# A helical minibinder on a DUF559 domain

The starting design was a helical minibinder of 83 residues, lying with its first and third helices against a DUF559 domain-containing protein from an unclassified Nocardioides. All structures and binding outcomes described here came from computed models of the complex, not from measurement.

Target sequence: MVLVDGIRASAPAQVFVELGEQLTLVDLVVVGDWLVRQRLVSLDRLRATCKRASGAGAAGARQAVVYVRERVDSPMETRLRMLIVLAGIPEPEVNREIRGVGGRGVRRYDLSWPGVRMIVEYDGRHHVEVIEQWEADLERREAIDDDEWRILVFVAKDIFRRPDRTLDRLARVLRKARLPGLPRVLSEDWRPHFPVKSDYLHS

Starting binder: PLSEFLKFWRQFLNNPDPETLQQLIRVLREDIISVEQLRIVSEIFRELFEDQYPFLTPEQQQYVRLLFQQFEEAIEEKEEEEQ

Structure prediction before any mutation:
Amino acid sequence: MVLVDGIRASAPAQVFVELGEQLTLVDLVVVGDWLVRQRLVSLDRLRATCKRASGAGAAGARQAVVYVRERVDSPMETRLRMLIVLAGIPEPEVNREIRGVGGRGVRRYDLSWPGVRMIVEYDGRHHVEVIEQWEADLERREAIDDDEWRILVFVAKDIFRRPDRTLDRLARVLRKARLPGLPRVLSEDWRPHFPVKSDYLHS
Amino acid sequence: PLSEFLKFWRQFLNNPDPETLQQLIRVLREDIISVEQLRIVSEIFRELFEDQYPFLTPEQQQYVRLLFQQFEEAIEEKEEEEQ
């Protein structure tokens, strides 16, 4: 049981605070986003709990709750958002409803920068190297249509194995789109949370 | 007691191995964790492992499945005791 200013915290908030001692920033944000999405605790209540918490996990919880967002649909959406933010890229909007790209209809997209008509999505199917095909298409693409939305799709390998390549490609596309606030040199703050791994380079 | 469980839990997330699994099972059997906390932690585990699971070796996948089985057994046992 975790006490907050002498008041018993709810079980979801108690677990979140205690995990602050053990989990990395990114994993704890995944937990927070999930708790809020499941409606096990409101974001406001989670923030208040973390503000008043004491104990070994409190500092970690306070850091993570700053990044917790409502309506995040999966852990991988959280991880992709955190990779972007920890690299110093302006934070995208989460699950924004956008009228159909190239058509009618309103759809929710994982992450977006509406001001530059960019969408980033995670595809959980794991069996296709979508980013390689996308890279080839981008290299051939001419800057012809500013009204078209561009969708970048990433898979688990782009987050767990090659986050550096993911960031390089994101930065190139966002710079071409002239995203306001995009730094010339990305922050390295993501590296402790997204290690680069190679199955074929003496790992 | 929850912090000890969460320590082994973090180690297992990074590297699912039989030694860490045994430590997790030991702490679960000592009845240190409330049933409500255990349900939340179990569901969090499922969420954290879901996208990583295909990248695990077959042996690591087996250890993960064994841990989830132990969660379910522990939850059922604690609920029966509360009746």
């Amino acid at each position: 049981m975790v006490l907050v200013d002498g008041i018993r915290a709810s079980a979801p908030a108690q677990v979140f605070v205690e995990l602050g001692e053990q989990l990395t920033l990114v994993d704890l944000v995944v937990v927070g986003d999930w708790l809020v999405r499941q409606r096990l605790v409101s974001l406001d209540r989670l923030r208040a709990t973390c503000k008043r918490a004491s104990g070994a996990g409190a500092a970690g919880a306070r850091q993570a709750v700053v990044y917790v967002r409502e309506r995040v649909d999966s852990p991988m959406e959280t991880r992709l958002r955190m990779l972007i933010v920890l690299a110093g890229i302006p934070e995208p909007e989460v699950n924004r409803e956008i009228r159909g790209v190239g058509g009618r209809g309103v759809r929710r997209y994982d992450l977006s920068w509406p001001g530059v008509r960019m969408i980033v999505e995670y595809d959980g199917r794991h069996h296709v190297e979508v980013i390689e095909q996308w890279e080839a298409d981008l290299e051939r693409r001419e800057a012809i249509d500013d009204d078209e939305w561009r969708i970048l799709v990433f898979v688990a390998k782009d987050i767990f194995r090659r986050p550096d390549r993911t960031l390089d490609r994101l930065a190139r596309v966002l710079r071409k789109a002239r995203l306001p606030g995009l730094p010339r040199v990305l922050s390295e703050d993501w590296r402790p949370h997204f290690p680069v791994k190679s199955d074929y380079l003496h790992s | 007691p929850l912090s000890e469980f969460l320590k082994f839990w973090r180690q297992f997330l990074n590297n699912p191995d039989p030694e860490t699994l045994q430590q997790l099972i030991r702490v679960l059997r000592e009845d240190i964790i409330s049933v409500e906390q255990l349900r939340i932690v179990s569901e969090i585990f499922r969420e954290l492992f879901e996208d990583q699971y295909p990248f695990l070796t077959p042996e690591q996948q087996q250890y993960v499945r064994l841990l989830f089985q132990q969660f379910e057994e522990a939850i059922e046992e604690k609920e029966e005791e509360e009746q």

The binder's first helix rested on the target's Glu18, Leu19, Gln22 and Leu23. Its third helix crossed a largely nonpolar surface that included Ala11, Val15, Val30, Val31 and Trp34, and the following loop reached the target's Met76, Tyr122 and Phe160. Each candidate carried mutations in the binder and was compared with the template, the best design up to that point.

## The two contact helices

With asparagine in place of Gln37, predicted affinity stayed about where it was. The glutamine had only grazed the target's Gln14 and Val15, and the shorter amide still brushed Val15, so little appeared to be at stake. The template was unchanged.

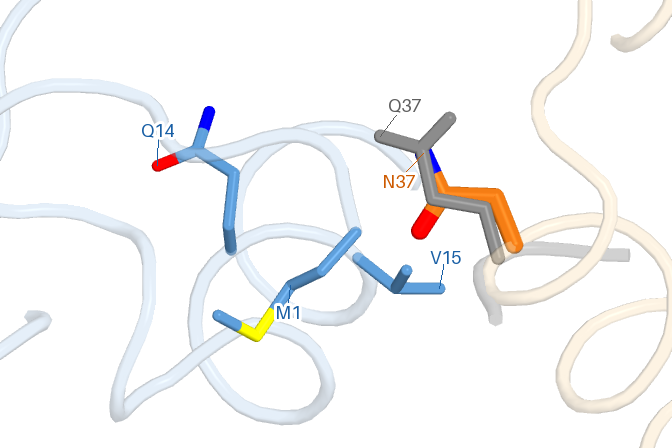
Asparagine (orange) in place of Gln37 (gray), with the target's Met1, Gln14 and Val15 in blue. In every panel, a dashed line is a polar contact in that particular model; the text counts only contacts that most of the models share.

Glutamate in place of Lys7 brought a predicted loss in complex formation and was dropped. A faint contact with the target's Gln22 vanished, the pose shifted, and binder Leu6, Trp9 and Arg10 each lost some packing. Added negative charge on a helix lying over the target's Glu18 may have been unfavorable, although the glutamate itself made no steady contact.

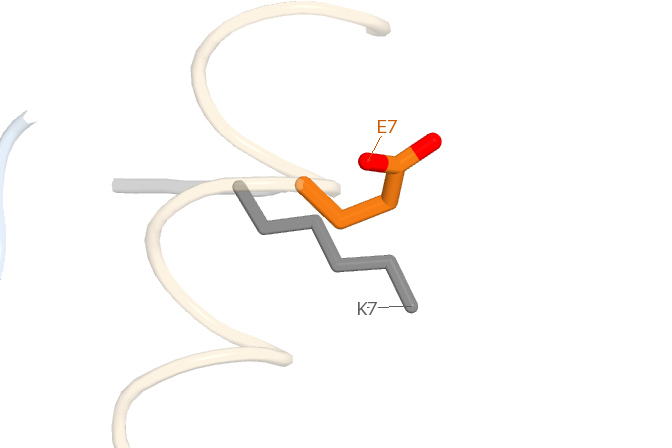
Glutamate in place of Lys7, with the old binder laid onto the new pose and no target residue near enough to draw.

Where isoleucine stood in place of Ser3, tyrosine in place of Lys7, lysine in place of Ile40 and valine in place of Ile44, predicted affinity fell steeply. The candidate had no reliable docking position. Ile40 had packed against the target's Ala11, Pro12 and Val15, making a charge there a plausible culprit, but it was not tested alone.

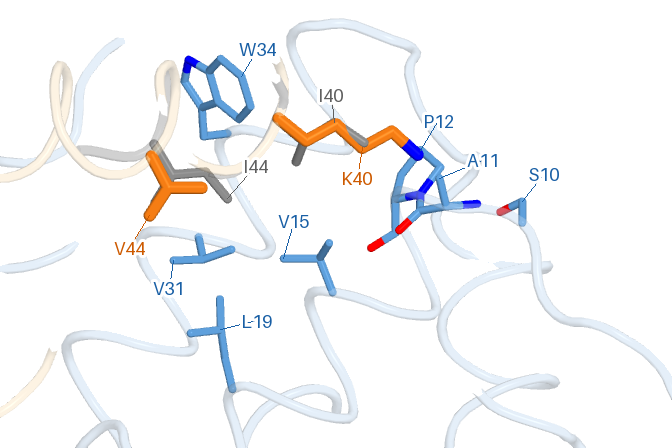
Valine in place of Ile44 and lysine in place of Ile40, laid onto the earlier pose near the target's Ala11, Pro12, Val15, Val31 and Trp34.

## The third helix and its surroundings

Predicted affinity with serine in place of Glu43, aspartate in place of Glu47, glutamate in place of Asp51 and leucine in place of Pro54 stood far below the template's. The old side chains had supplied packing on the target's Trp34, a salt bridge to Arg37 and a hydrogen bond to Tyr122. With no dependable model of the new complex, the cause remained unassigned.

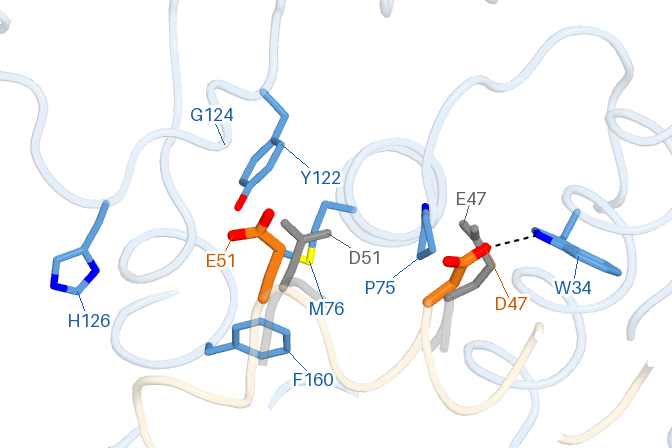
Glutamate in place of Asp51 and aspartate in place of Glu47, near the target's Trp34, Met76 and Tyr122.

Introducing arginine in place of Leu48 sharply lowered predicted binding. The leucine had packed on the target's Val30. In a shifted pose, the arginine lay against the target's Phe160 and close to its Arg79. Giving up a hydrophobic contact while bringing like charges together probably explained the loss.

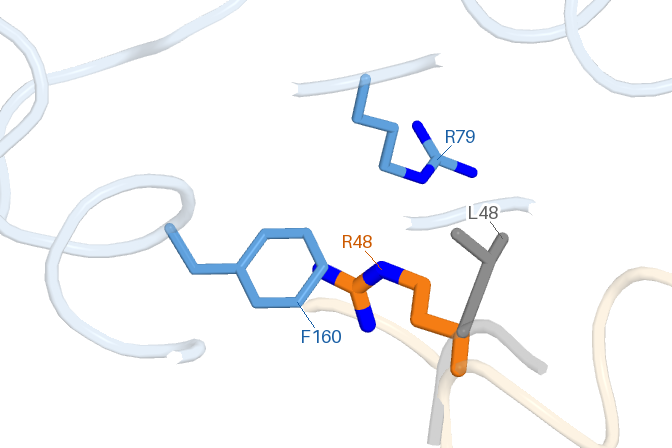
Arginine in place of Leu48, with the old binder laid onto the new pose, beside the target's Arg79 and Phe160.

A candidate with isoleucine in place of Leu6, arginine in place of Lys7 and lysine in place of Glu43 was predicted to be about as able to bind as the template, which was retained. Each new residue kept its predecessor's contacts, though binder Asp51 lost its hydrogen bond to the target's Tyr122. Lys43 still lay on the target's Trp34, suggesting that an acid was not required there.

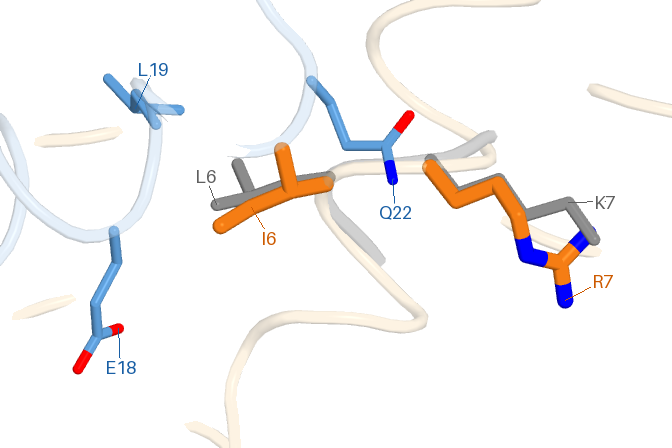
Isoleucine in place of Leu6 and arginine in place of Lys7, near the target's Glu18, Leu19 and Gln22.

With isoleucine in place of Leu2, arginine in place of Lys7, lysine in place of Glu36 and phenylalanine in place of Leu48, predicted affinity dropped heavily. No convincing bound arrangement emerged. Arg7 had been tolerated in the previous candidate. An aromatic ring might have crowded the site of Leu48 by the target's Val30, though the other mutations could also have contributed.

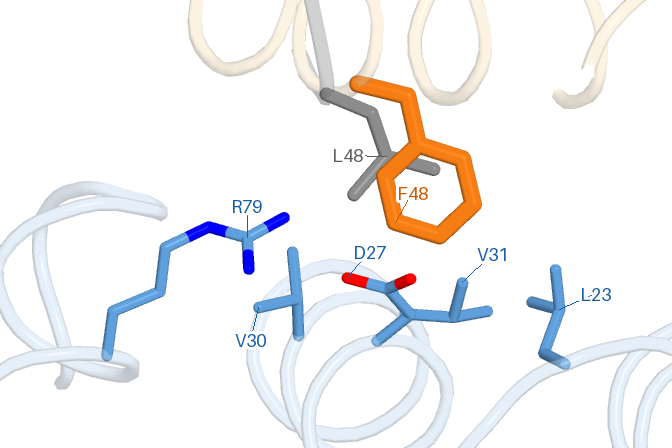
Phenylalanine in place of Leu48, among the target's Leu23, Asp27, Val30, Val31 and Arg79.

The predicted consequence of isoleucine in place of Glu43 was a loss of binding, so the template stood. The isoleucine still packed on the target's Trp34, but binder Leu6 and Arg10 lost packing on the target's Glu18 and Gln22. A rigid, branched side chain may have disturbed the seating of the helices in a way that flexible glutamate and lysine did not.

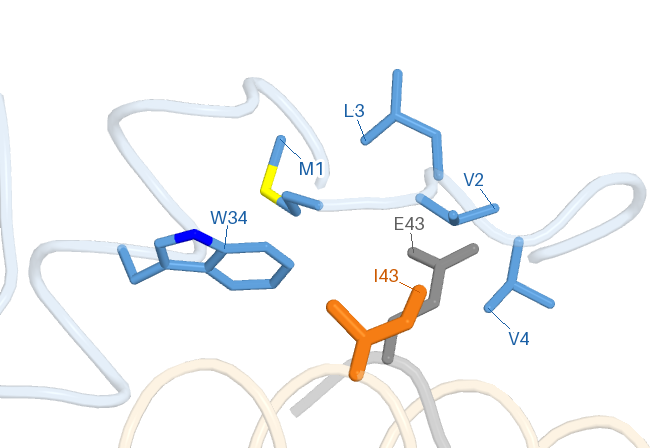
Isoleucine in place of Glu43, beside the target's Trp34 and residues Met1 to Val4.

Where glycine stood in place of Glu43, predicted affinity climbed, and this candidate became the template. Glycine scarcely reached the target's Trp34, but the pose shifted, bringing binder Ile44 onto the target's Leu19 and binder Leu48 onto its Asp27 and Val31. Removing the side chain apparently let the helix settle better, outweighing lost loop contacts with the target's Tyr122 and Lys157.

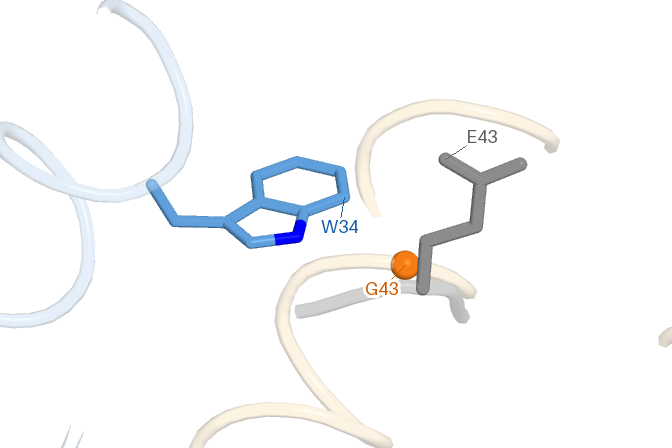
Glycine in place of Glu43, next to the target's Trp34.

## The first helix and the loop

Predicted affinity with valine in place of Leu2, glutamine in place of Lys7, alanine in place of Leu13 and phenylalanine in place of Gln37 stood below the template's. Val2 only skimmed the target's Glu18, Ala13 lost a light touch on its Leu23, and Phe37 hardly engaged its Val15. Shortened side chains may have loosened the first helix, but no mutation was isolated.

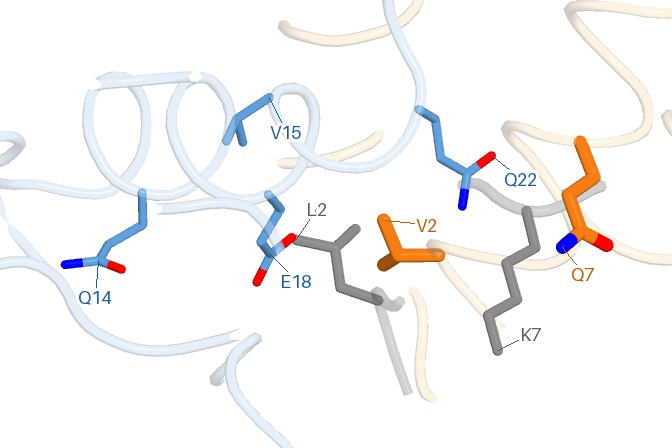
Valine in place of Leu2 and glutamine in place of Lys7, near the target's Glu18 and Gln22.

Introducing alanine in place of Asp51 left predicted binding essentially intact, and the mutation was not adopted. Alanine packed on the target's Met76 and Phe160 just as aspartate had, implying that the carboxylate offered little net benefit.

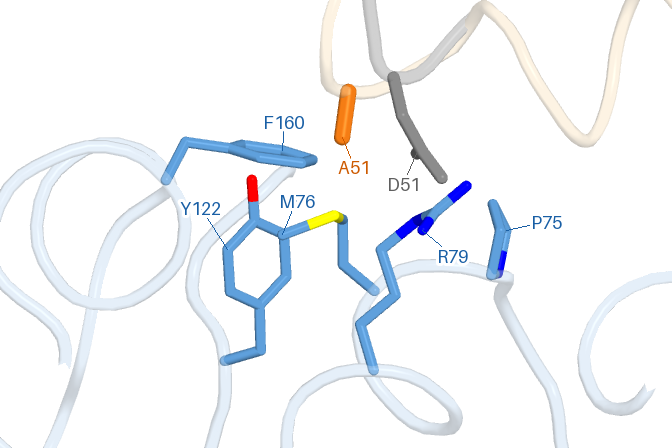
Alanine in place of Asp51, near the target's Met76, Tyr122 and Phe160.

A candidate with tyrosine in place of Leu2, methionine in place of Glu47 and serine in place of Thr57 was predicted to be better able to bind, and became the template. Tyr2 kept the packing on the target's Glu18. Met47 gave up a salt bridge to the target's Arg37 and a hydrogen bond to Trp34, but added nonpolar contact with Val30 and Val31. In the shifted pose, Ser57 formed a backbone-to-backbone hydrogen bond with the target's Tyr200. Any of these could have helped.

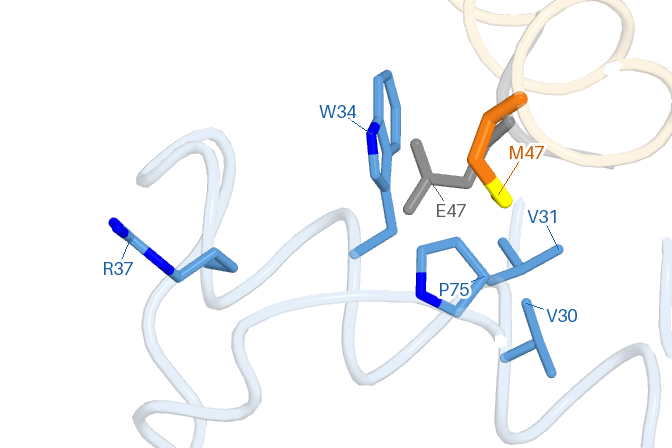
Methionine in place of Glu47, among the target's Val30, Val31, Trp34, Arg37 and Pro75.

## Around the target's Gln22 and Asp27

With leucine in place of Arg10, predicted affinity fell, and the arginine was kept. It had made a hydrogen bond to the backbone of the target's Gln22 and a salt bridge with its Asp27. Leucine packed on the target's Gln22 and Leu23 but could supply neither polar interaction, the likely reason for the decline.

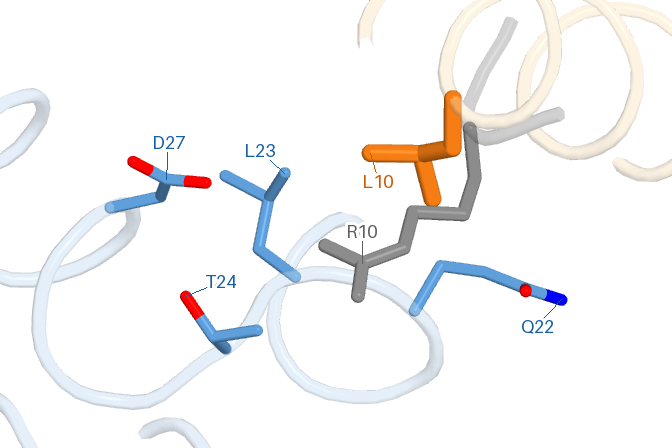
Leucine in place of Arg10, near the target's Gln22, Leu23 and Asp27.

Histidine in place of Tyr2, isoleucine in place of Lys7, tyrosine in place of Arg10 and leucine in place of Glu36 together produced a predicted loss in complex formation. His2 gained a hydrogen bond to the target's Glu18, and Leu36 moved from its Ala11 to its Ile7. Tyr10, however, offered only packing, consistent with a cost for losing the arginine's polar contacts.

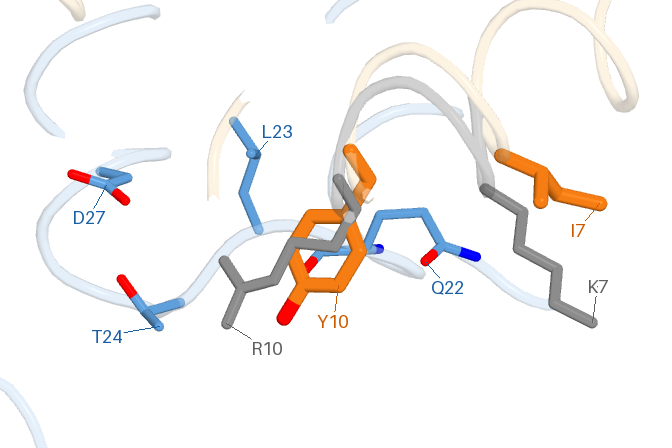
Tyrosine in place of Arg10 and isoleucine in place of Lys7, near the target's Gln22, Leu23 and Asp27.

Where lysine stood in place of Arg10, glycine in place of Asp51 and isoleucine in place of Phe55, predicted affinity slipped, and the template was again retained. Despite its charge, Lys10 merely brushed the target's Gln22 and made no salt bridge. Gly51 touched the target only lightly. Phe55 had spread across the target's Ala156, Lys157, Phe160 and Arg161, whereas isoleucine held only Phe160. The individual costs could not be separated.

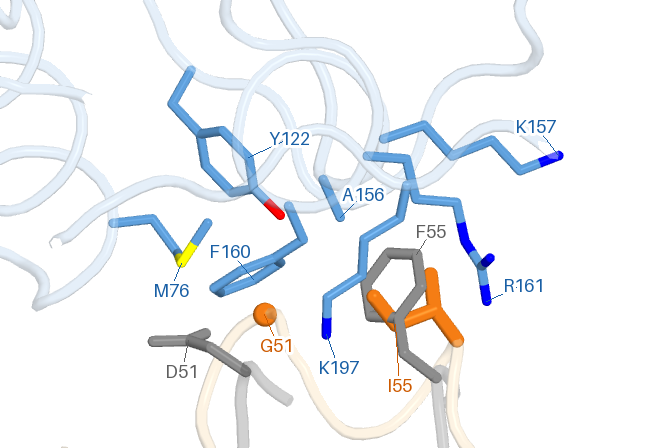
Isoleucine in place of Phe55 and glycine in place of Asp51, near the target's Met76, Ala156, Lys157, Phe160 and Arg161.

Predicted affinity with tyrosine in place of Leu13, alanine in place of Ile44, alanine in place of Met47 and glutamine in place of Glu82 stood above the template's, and all were carried forward. Tyr13 hydrogen-bonded to the target's Asp27, which leucine had hardly touched. Both alanines stayed on the target's Trp34 while shedding other contacts, and binder Leu48 gained packing on the target's Leu23 and Asp27. Gln82 lay outside the interface. The new hydrogen bond, a closer fit, or both may have been responsible.

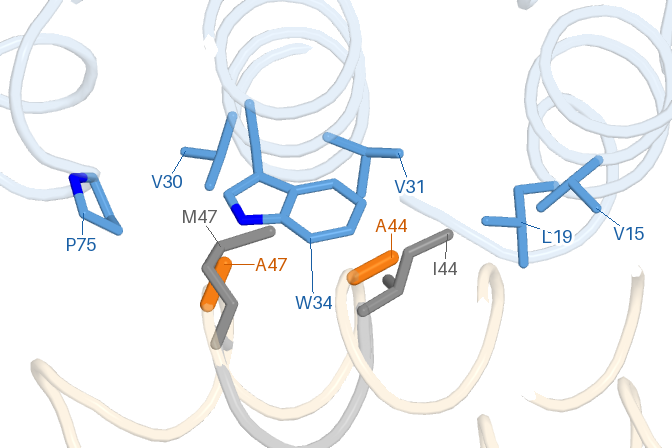
Alanine in place of Met47 and of Ile44, near the target's Leu19, Val30, Val31 and Trp34.

## The loop and the start of the fourth helix

Introducing isoleucine in place of Pro58 left predicted binding about the same, and the proline stayed. It had packed on the target's Tyr200, while isoleucine found no steady partner, so that contact seemed dispensable.

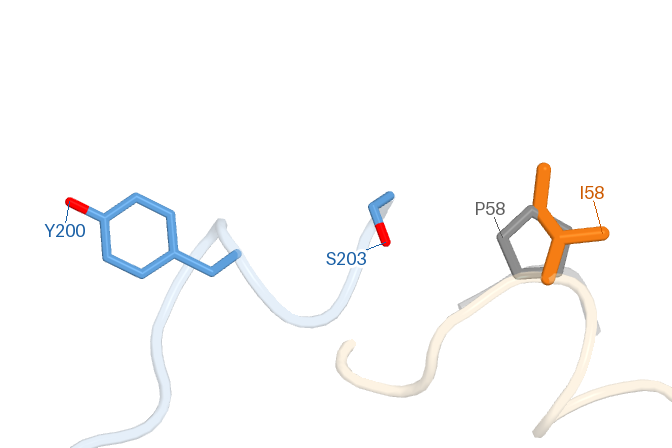
Isoleucine in place of Pro58, near the target's Tyr200 and Ser203.

A candidate with glycine in place of Asp51, this time alone, was predicted to be better able to bind, and became the template. Aspartate had packed on the target's Met76 and Phe160 and hydrogen-bonded to the Met76 backbone, whereas glycine only grazed them. The contacts did not explain the gain. Since alanine had been neutral on an earlier template, glycine's backbone freedom may have mattered more than removal of the charge.

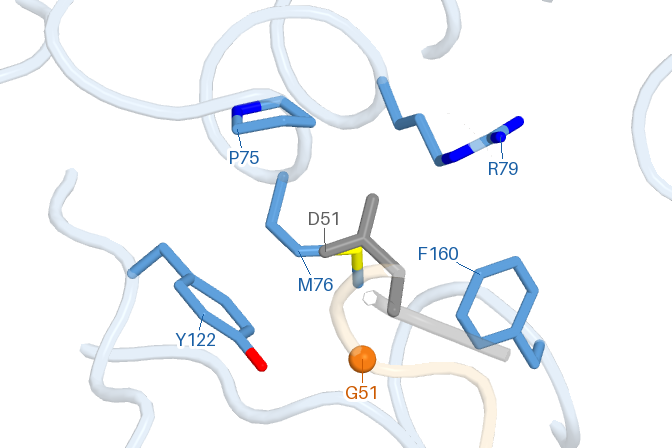
Glycine in place of Asp51, near the target's Met76, Tyr122 and Phe160.

## What the target favored

That candidate was the best overall, predicted to bind far better than the starting design and through a confidently modelled interface. It had acquired Tyr2, Tyr13, Gly43, Ala44, Ala47, Gly51, Ser57 and Gln82.

Final binder: PYSEFLKFWRQFYNNPDPETLQQLIRVLREDIISVEQLRIVSGAFRALFEGQYPFLSPEQQQYVRLLFQQFEEAIEEKEEEQQ

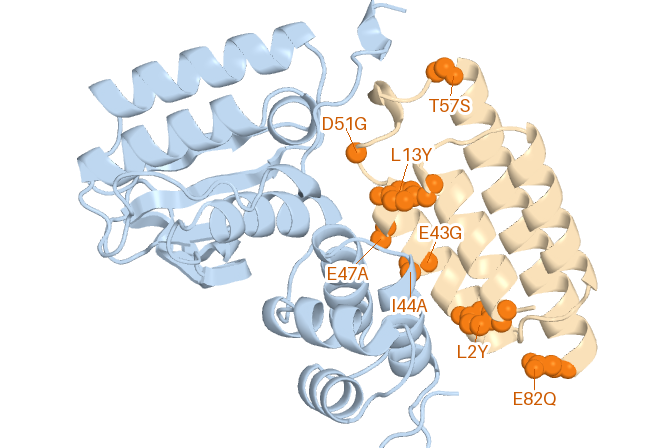
The final complex, with the target in pale blue, the binder in pale orange and side chains that differ from the start as orange spheres.

On the binder's first helix, the predictions favored polar reach: arginine at position 10 for the target's Gln22 and, with less certainty, tyrosines at 2 for Glu18 and at 13 for Asp27 and Arg79. On the third helix, they favored aliphatic residues, with Ile40 on the target's Ala11, Pro12 and Val15, and Leu48 among its Leu23, Val30 and Val31. Small residues suited the stretch facing the target's Trp34: glycine at binder position 43 and, as part of a combination, alanines at 44 and 47. In the loop, the best design paired glycine at 51 with an aromatic ring at 55 against the target's Ala156, Lys157 and Phe160.

The predictions disfavored glutamate at binder position 7, isoleucine at 43, replacement of Arg10, and arginine at 48 beside the target's Arg79. Lysine at 40 and phenylalanine at 48 were also suspect, though each appeared only alongside other mutations.